# Nanobody design against a DUF4286 family protein

The target is a DUF4286 family protein from Gammaproteobacteria.

Target sequence: MQTYTFIVLTNPSEGSEEEYNRWYEEQHIPDLLKVPGVIGAQRFRMAHDPMQANPLWRYLVIYELQTEDPKEVMDEVLRRVGGETMPMSEALDPHLFAVVYEPVSVGGGAP

Starting nanobody, numbered sequentially rather than by an antibody scheme: QVQLVESGGGLVQPGRSLRLSCAASGYTKGFLIMAWYRQAPGKQRELVASIFSFGAKYYADSVKGRFTISRDNGKNTVYLQMNSLKPEDTAVYYCNVRSGNYWGQGTQVTVSS

In silico complex, binder last:
């Protein structure tokens, strides 16, 4: 078993931020946590953008995955997304970023 | 209003190929998920393949390696390329957008000797 980080950057659809946050907190996060191998989730909202880049995603979710193969976890997520066990919302802007990262050594580590 | 029109179904022999198309009409800003489902007689509708706005794809185990979902850049059209067809692929194939909110009327695929 290894740990991976699944990062998702999203925006609410225009005019739908309240519905988007409610759906994310009350429906989507709980549904993601039911997927075998997804063991944690934390949502974040952009606090500050020092680069003033455009376009930006205003929200981030970091999921912790514990699995032998993150592709298997993601295949199951993709199977569920949009179905009855993981309903999606029109309040979610479809332009998003979603990628799984693995840890790398940073050097000089403690034992 | 969004309308989905499937095409490309038909009767083919085992081992042959078909390409299904689904054209969405009506104004849309883009779809997060477009999908193909199928329903064989006496069975429940099942998910076959999905394609996401960001390019990810999902395939049911029964079709993985034989079917390819894709979409046309600049059009609201999704395709299902079905290779190495088997009799158990016989079903009505439905196009779907956004968690089952929009469905086409279906196209029949029959794989028979």

Every structure and binding outcome here comes from a computed prediction of the interface, not from measurement.

## CDR1 and its neighbors along the target's Met88–Leu96 loop

The first mutant has proline in place of Gly30 and asparagine in place of Ser99. Gly30 grazes target Pro94, while Ser99 hydrogen-bonds to the target backbone at Gly82 and Met88. With both changes, predicted binding is stronger than for the starting nanobody, and this becomes the working design. Pro30 still only grazes Pro94, and Asn99 trades the backbone bonds for contact with target Glu90. Either that contact or a stiffer CDR1 could be responsible.

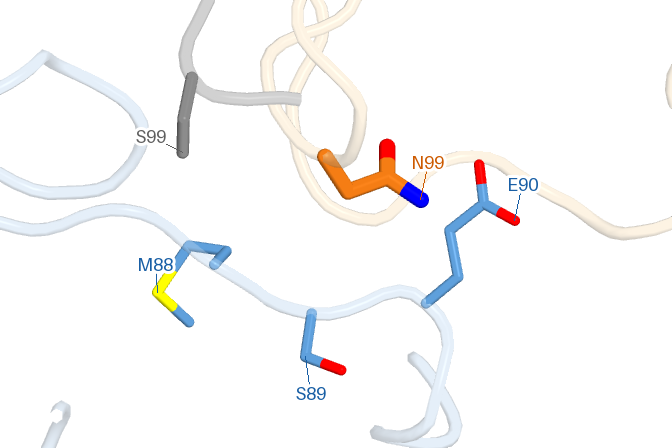
Asparagine in place of Ser99 near target Met88, Ser89 and Glu90, with the old side chain gray, the new one orange and target residues blue. Throughout, dashed lines are the polar contacts of just the one model drawn; only those that persist from model to model count as bonds in the text.

Next come isoleucine in place of Leu32, which rests against target Met88 and Pro94, and tyrosine in place of Phe54, which lies on target Leu96. Modelled engagement of the target wanes sharply, and the mutant cannot be placed reliably. Branching nearer the backbone or a hydroxyl in a nonpolar patch may spoil the fit.

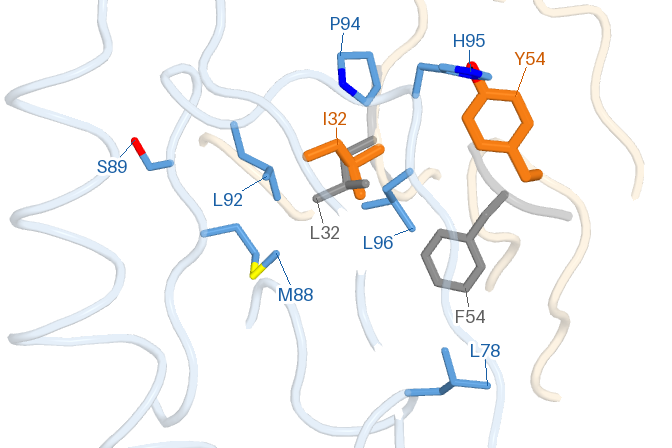
Isoleucine in place of Leu32 and tyrosine in place of Phe54, with target Met88, Pro94 and Leu96.

Another mutant pairs methionine in place of Leu32 with tyrosine in place of Phe52, whose ring meets target Leu78 and Val81. Where these changes are made, predicted affinity falls steeply. No dependable pose emerges to show why.

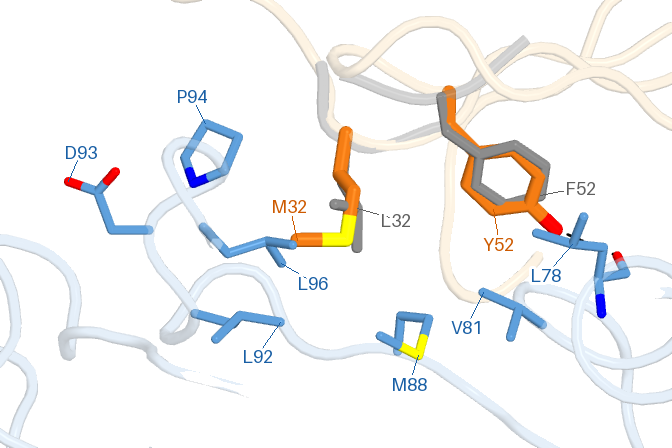
Methionine in place of Leu32 and tyrosine in place of Phe52, with target Leu78, Val81, Met88 and Pro94.

Methionine in place of Leu32 then appears alone, at the contact with target Met88 and Pro94. With this change, computed binding is weaker than for the working design. Met32 leaves Met88 and touches target Leu92, Pro94 and Leu96, a wider reach that may not repay its flexibility. The larger loss in the preceding pair suggests that Tyr52 carries its own cost.

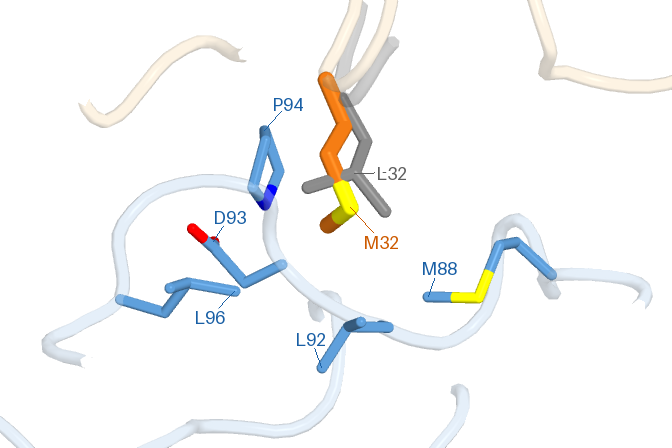
Methionine in place of Leu32, with target Met88, Leu92, Pro94 and Leu96.

## Around the target's Leu78–Gly82 stretch

Histidine in place of Tyr58 comes with aspartate in place of Arg98. Tyr58 lies against Leu78 and Arg79 on a target helix, and Arg98 hydrogen-bonds to the backbone of target Gly82. Predicted engagement wanes greatly, leaving the pose uncertain. Aspartate cannot donate arginine's hydrogen bond and may repel target Glu90, though the smaller ring at 58 could also matter.

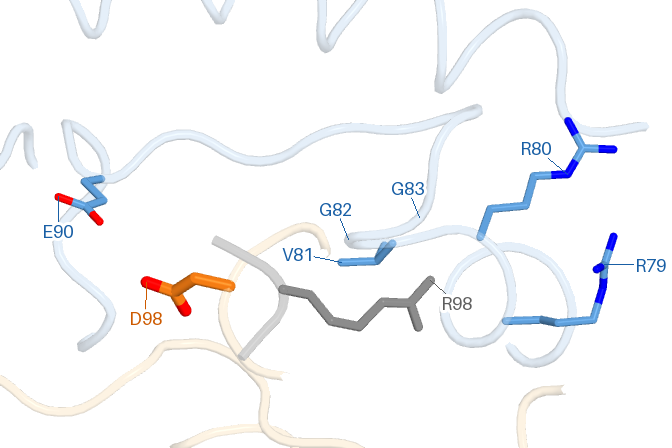
Aspartate in place of Arg98, with target Arg79, Val81, Gly82 and Glu90.

Histidine in place of Phe54 and arginine in place of Tyr58 alter the contacts with target Leu96 and with target Leu78 and Arg79, respectively. Where both are made, expected affinity drops heavily. There is no trustworthy structure, but more polar side chains plausibly suit these leucines poorly.

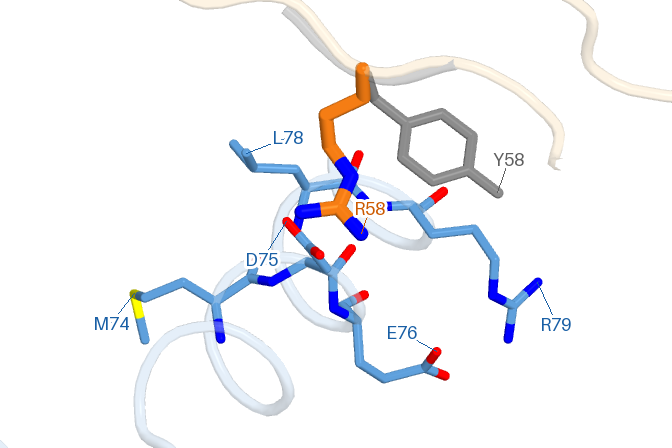
Arginine in place of Tyr58, with target Asp75, Leu78 and Arg79.

Alanine in place of Lys57 shortens a residue that only brushes target Leu78. With alanine there, predicted binding is weaker than for the working design, and the pose is unresolved. So faint a contact does not explain the loss.

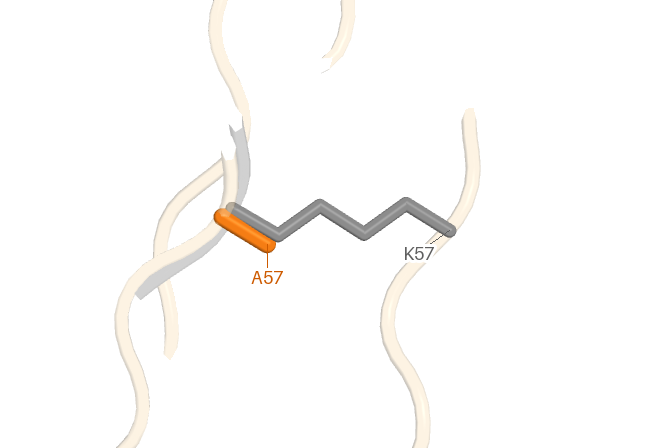
Alanine in place of Lys57, with no target residue near enough to draw.

Valine in place of Ile33 trims one carbon from a side chain resting on target Val81. Modelled engagement intensifies, and the change enters the working design. Val33 makes only light contact with target Val81 and Gly82, so the smaller residue may let its neighbors settle more comfortably.

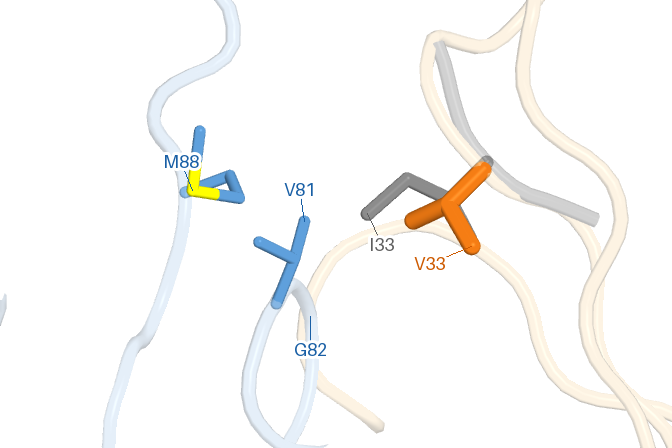
Valine in place of Ile33, with target Val81, Gly82 and Met88.

## The rim and target Glu90

Serine in place of Phe31 and asparagine in place of Lys57 affect residues that skim target Pro94 and Leu78, respectively. Where these changes are made, computed affinity slips. Both new residues keep the same marginal contacts, which leaves the loss unexplained.

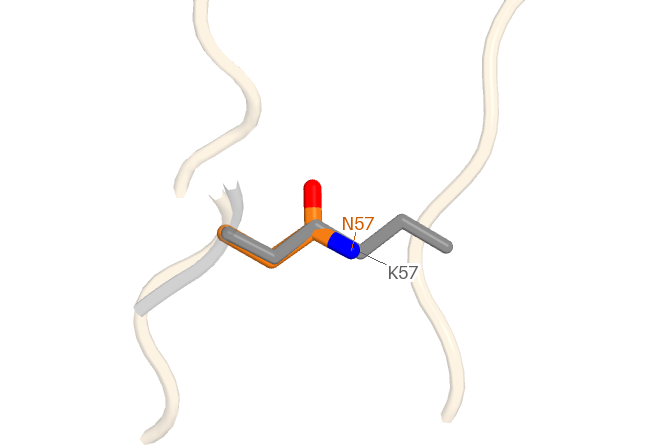
Asparagine in place of Lys57, with no target residue close enough to show.

The next mutant carries arginine in place of Tyr27, which has no steady target partner, and lysine in place of Gly100, which brushes target Gly82. With this pair, predicted binding is stronger than for the working design, and both are kept. Arg27 and Lys100 each form a salt bridge with target Glu90. Elsewhere, binder Lys29 gains contact with target Pro94, and binder Leu47 loses target Arg79. Charge pairing is the likely benefit, though neither change can be credited alone.

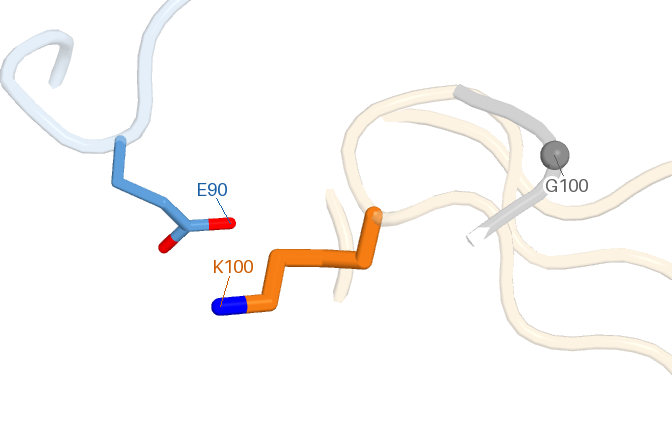
Lysine in place of Gly100, with target Glu90.

## CDR2 and Arg98 at the target helix

Valine in place of Phe52 is combined with glutamine in place of Arg98. Phe52 covers target Leu78 and Val81, while Arg98 now hydrogen-bonds to the target backbone at Arg79 and Val81. Expected engagement wanes. Val52 reaches only Leu78, Gln98 loses the backbone bonds, and binder Lys100 no longer lies against target Glu90. New contacts from binder Val33, Leu47 and Phe54 apparently do not make up for the shorter side chains.

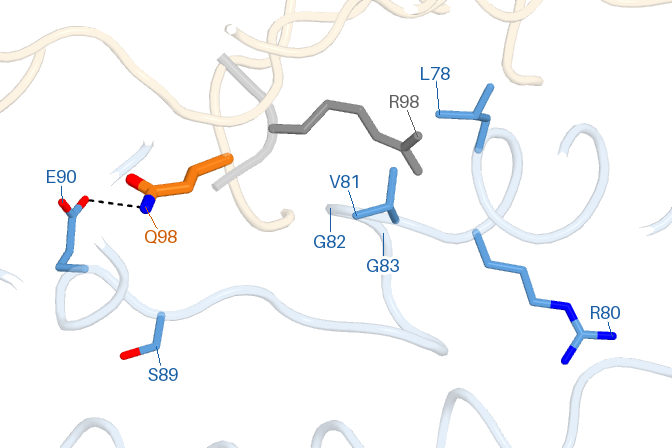
Glutamine in place of Arg98, with target Val81, Gly82, Ser89 and Glu90.

Valine in place of Ala56 and serine in place of Tyr58 both change contacts with target Leu78, and the tyrosine also meets target Arg79. Where the two are made, predicted affinity plunges, and the binder has no reliable placement. Crowding at 56 and loss of the ring at 58 are both possible causes.

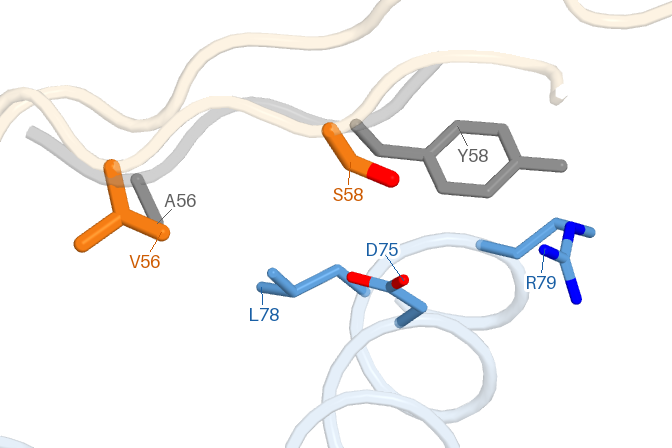
Valine in place of Ala56 and serine in place of Tyr58, with target Asp75, Leu78 and Arg79.

Methionine in place of Phe52 and lysine in place of Tyr58 replace rings that together cover target Leu78, Arg79 and Val81. With these changes, computed binding is far weaker than for the working design. The pose is uncertain, but flexible chains may be poor substitutes for flat, rigid surfaces here.

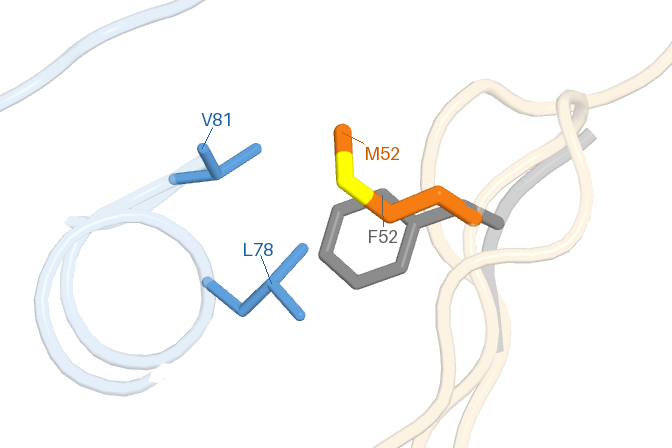
Methionine in place of Phe52, with target Leu78 and Val81.

Phenylalanine in place of Tyr58 removes the hydroxyl from the ring on target Leu78 and Arg79, while threonine in place of Arg98 shortens the residue bonded to the target backbone. Modelled engagement wanes steeply. Phe58 keeps both contacts, whereas Thr98 gives up the bonds and touches target Met88, and binder Lys100 loses its packing against target Glu90. This points toward position 98, without excluding a role for the hydroxyl.

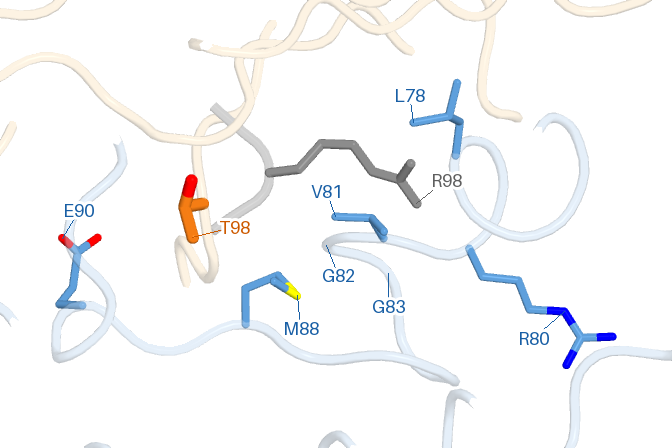
Threonine in place of Arg98, with target Val81, Gly82, Met88 and Glu90.

## The nonpolar surface from target Leu96 to Leu78

Methionine in place of Leu32 recurs in the updated working design, where leucine still meets target Met88 and Pro94. Where this change is made, predicted affinity slips. Met32 touches target Leu92 and Pro94, and binder Lys29 loses its contact with Pro94. The more compact leucine seems to fit better in both backgrounds.

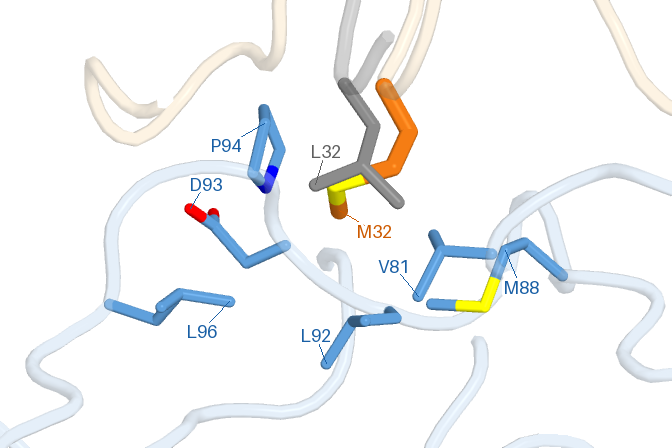
Methionine in place of Leu32, with target Met88, Leu92 and Pro94.

Isoleucine in place of Phe54 arrives with alanine in place of Lys57. Phe54 by now spans target Leu78 and Leu96, and Lys57 grazes Leu78. With both changes, expected binding is stronger than for the working design, so they are carried forward. Ile54 keeps only Leu96, and Ala57 stays peripheral. Binder Pro30 and Val33 settle against target Pro94 and Val81, binder Leu32 shifts from target Met88 to Leu92, and binder Phe52 leaves Leu78. Since Ala57 alone was unfavorable earlier, isoleucine may drive this repacking, but the background has also changed.

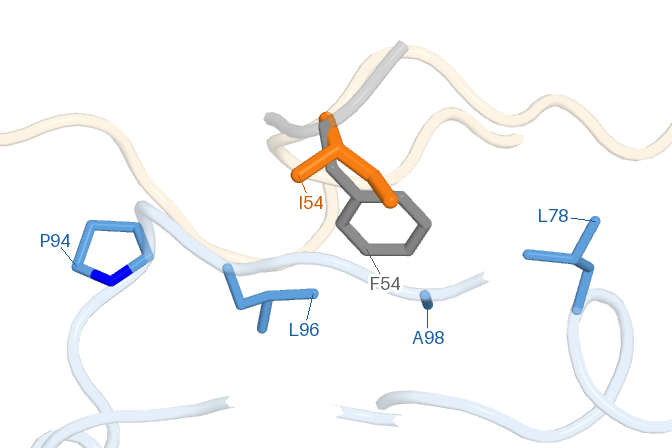
Isoleucine in place of Phe54, with target Leu78, Pro94, Leu96 and Ala98.

Arginine in place of Tyr58 is a single change at the contact with target Leu78 and Arg79. Predicted engagement wanes sharply, and no credible pose results. Losing the aromatic ring probably matters, and a positive charge beside target Arg79 may add to the cost.

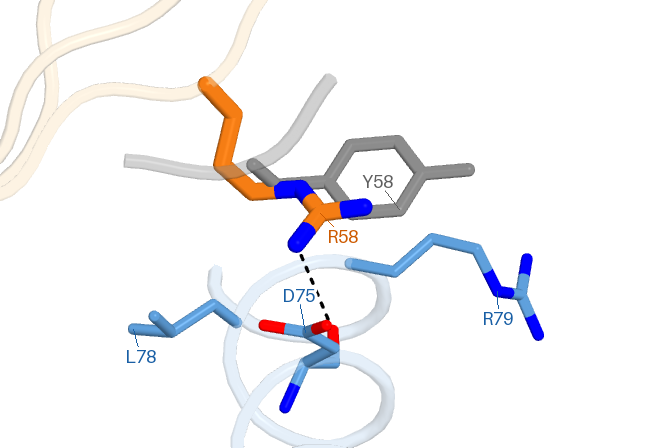
Arginine in place of Tyr58, with target Asp75, Leu78 and Arg79.

## The whole interface

The best design carries Arg27, Pro30, Val33, Ile54, Ala57, Asn99 and Lys100. It is predicted to bind far more strongly than the starting nanobody, with a confidently modelled interface.

Final sequence: QVQLVESGGGLVQPGRSLRLSCAASGRTKPFLVMAWYRQAPGKQRELVASIFSIGAAYYADSVKGRFTISRDNGKNTVYLQMNSLKPEDTAVYYCNVRNKNYWGQGTQVTVSS

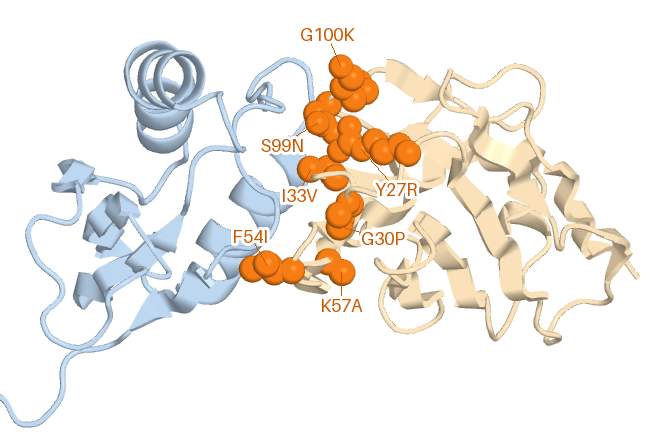
The final complex, with the target pale blue, the binder pale orange and side chains that differ from the start as orange spheres.

The predictions favor a closely fitted nonpolar center. Binder Leu32 meets target Leu92 and Pro94, a small Val33 meets target Val81, and Ile54 meets target Leu96. Binder Phe52 ends up against target Met88 and Leu96. On the target helix, Leu78 is covered by binder Ala56 and Tyr58, whose ring also lies along Arg79. Every mutant lacking that tyrosine is predicted to bind far more weakly, although only arginine is tried alone.

Around this center, the predictions favor hydrogen-bond donors and positive charge. Binder Arg98 bonds to the target backbone at Arg79 and Val81, and binder Ser53, never varied, does so at Pro94. Target Glu90 is met by binder Arg27, Asn99 and Lys100.

They disfavor methionine at binder position 32 and arginine at 58. On the less direct evidence of paired changes, they also argue against shortening Arg98, replacing Phe52, or putting a polar ring at 54.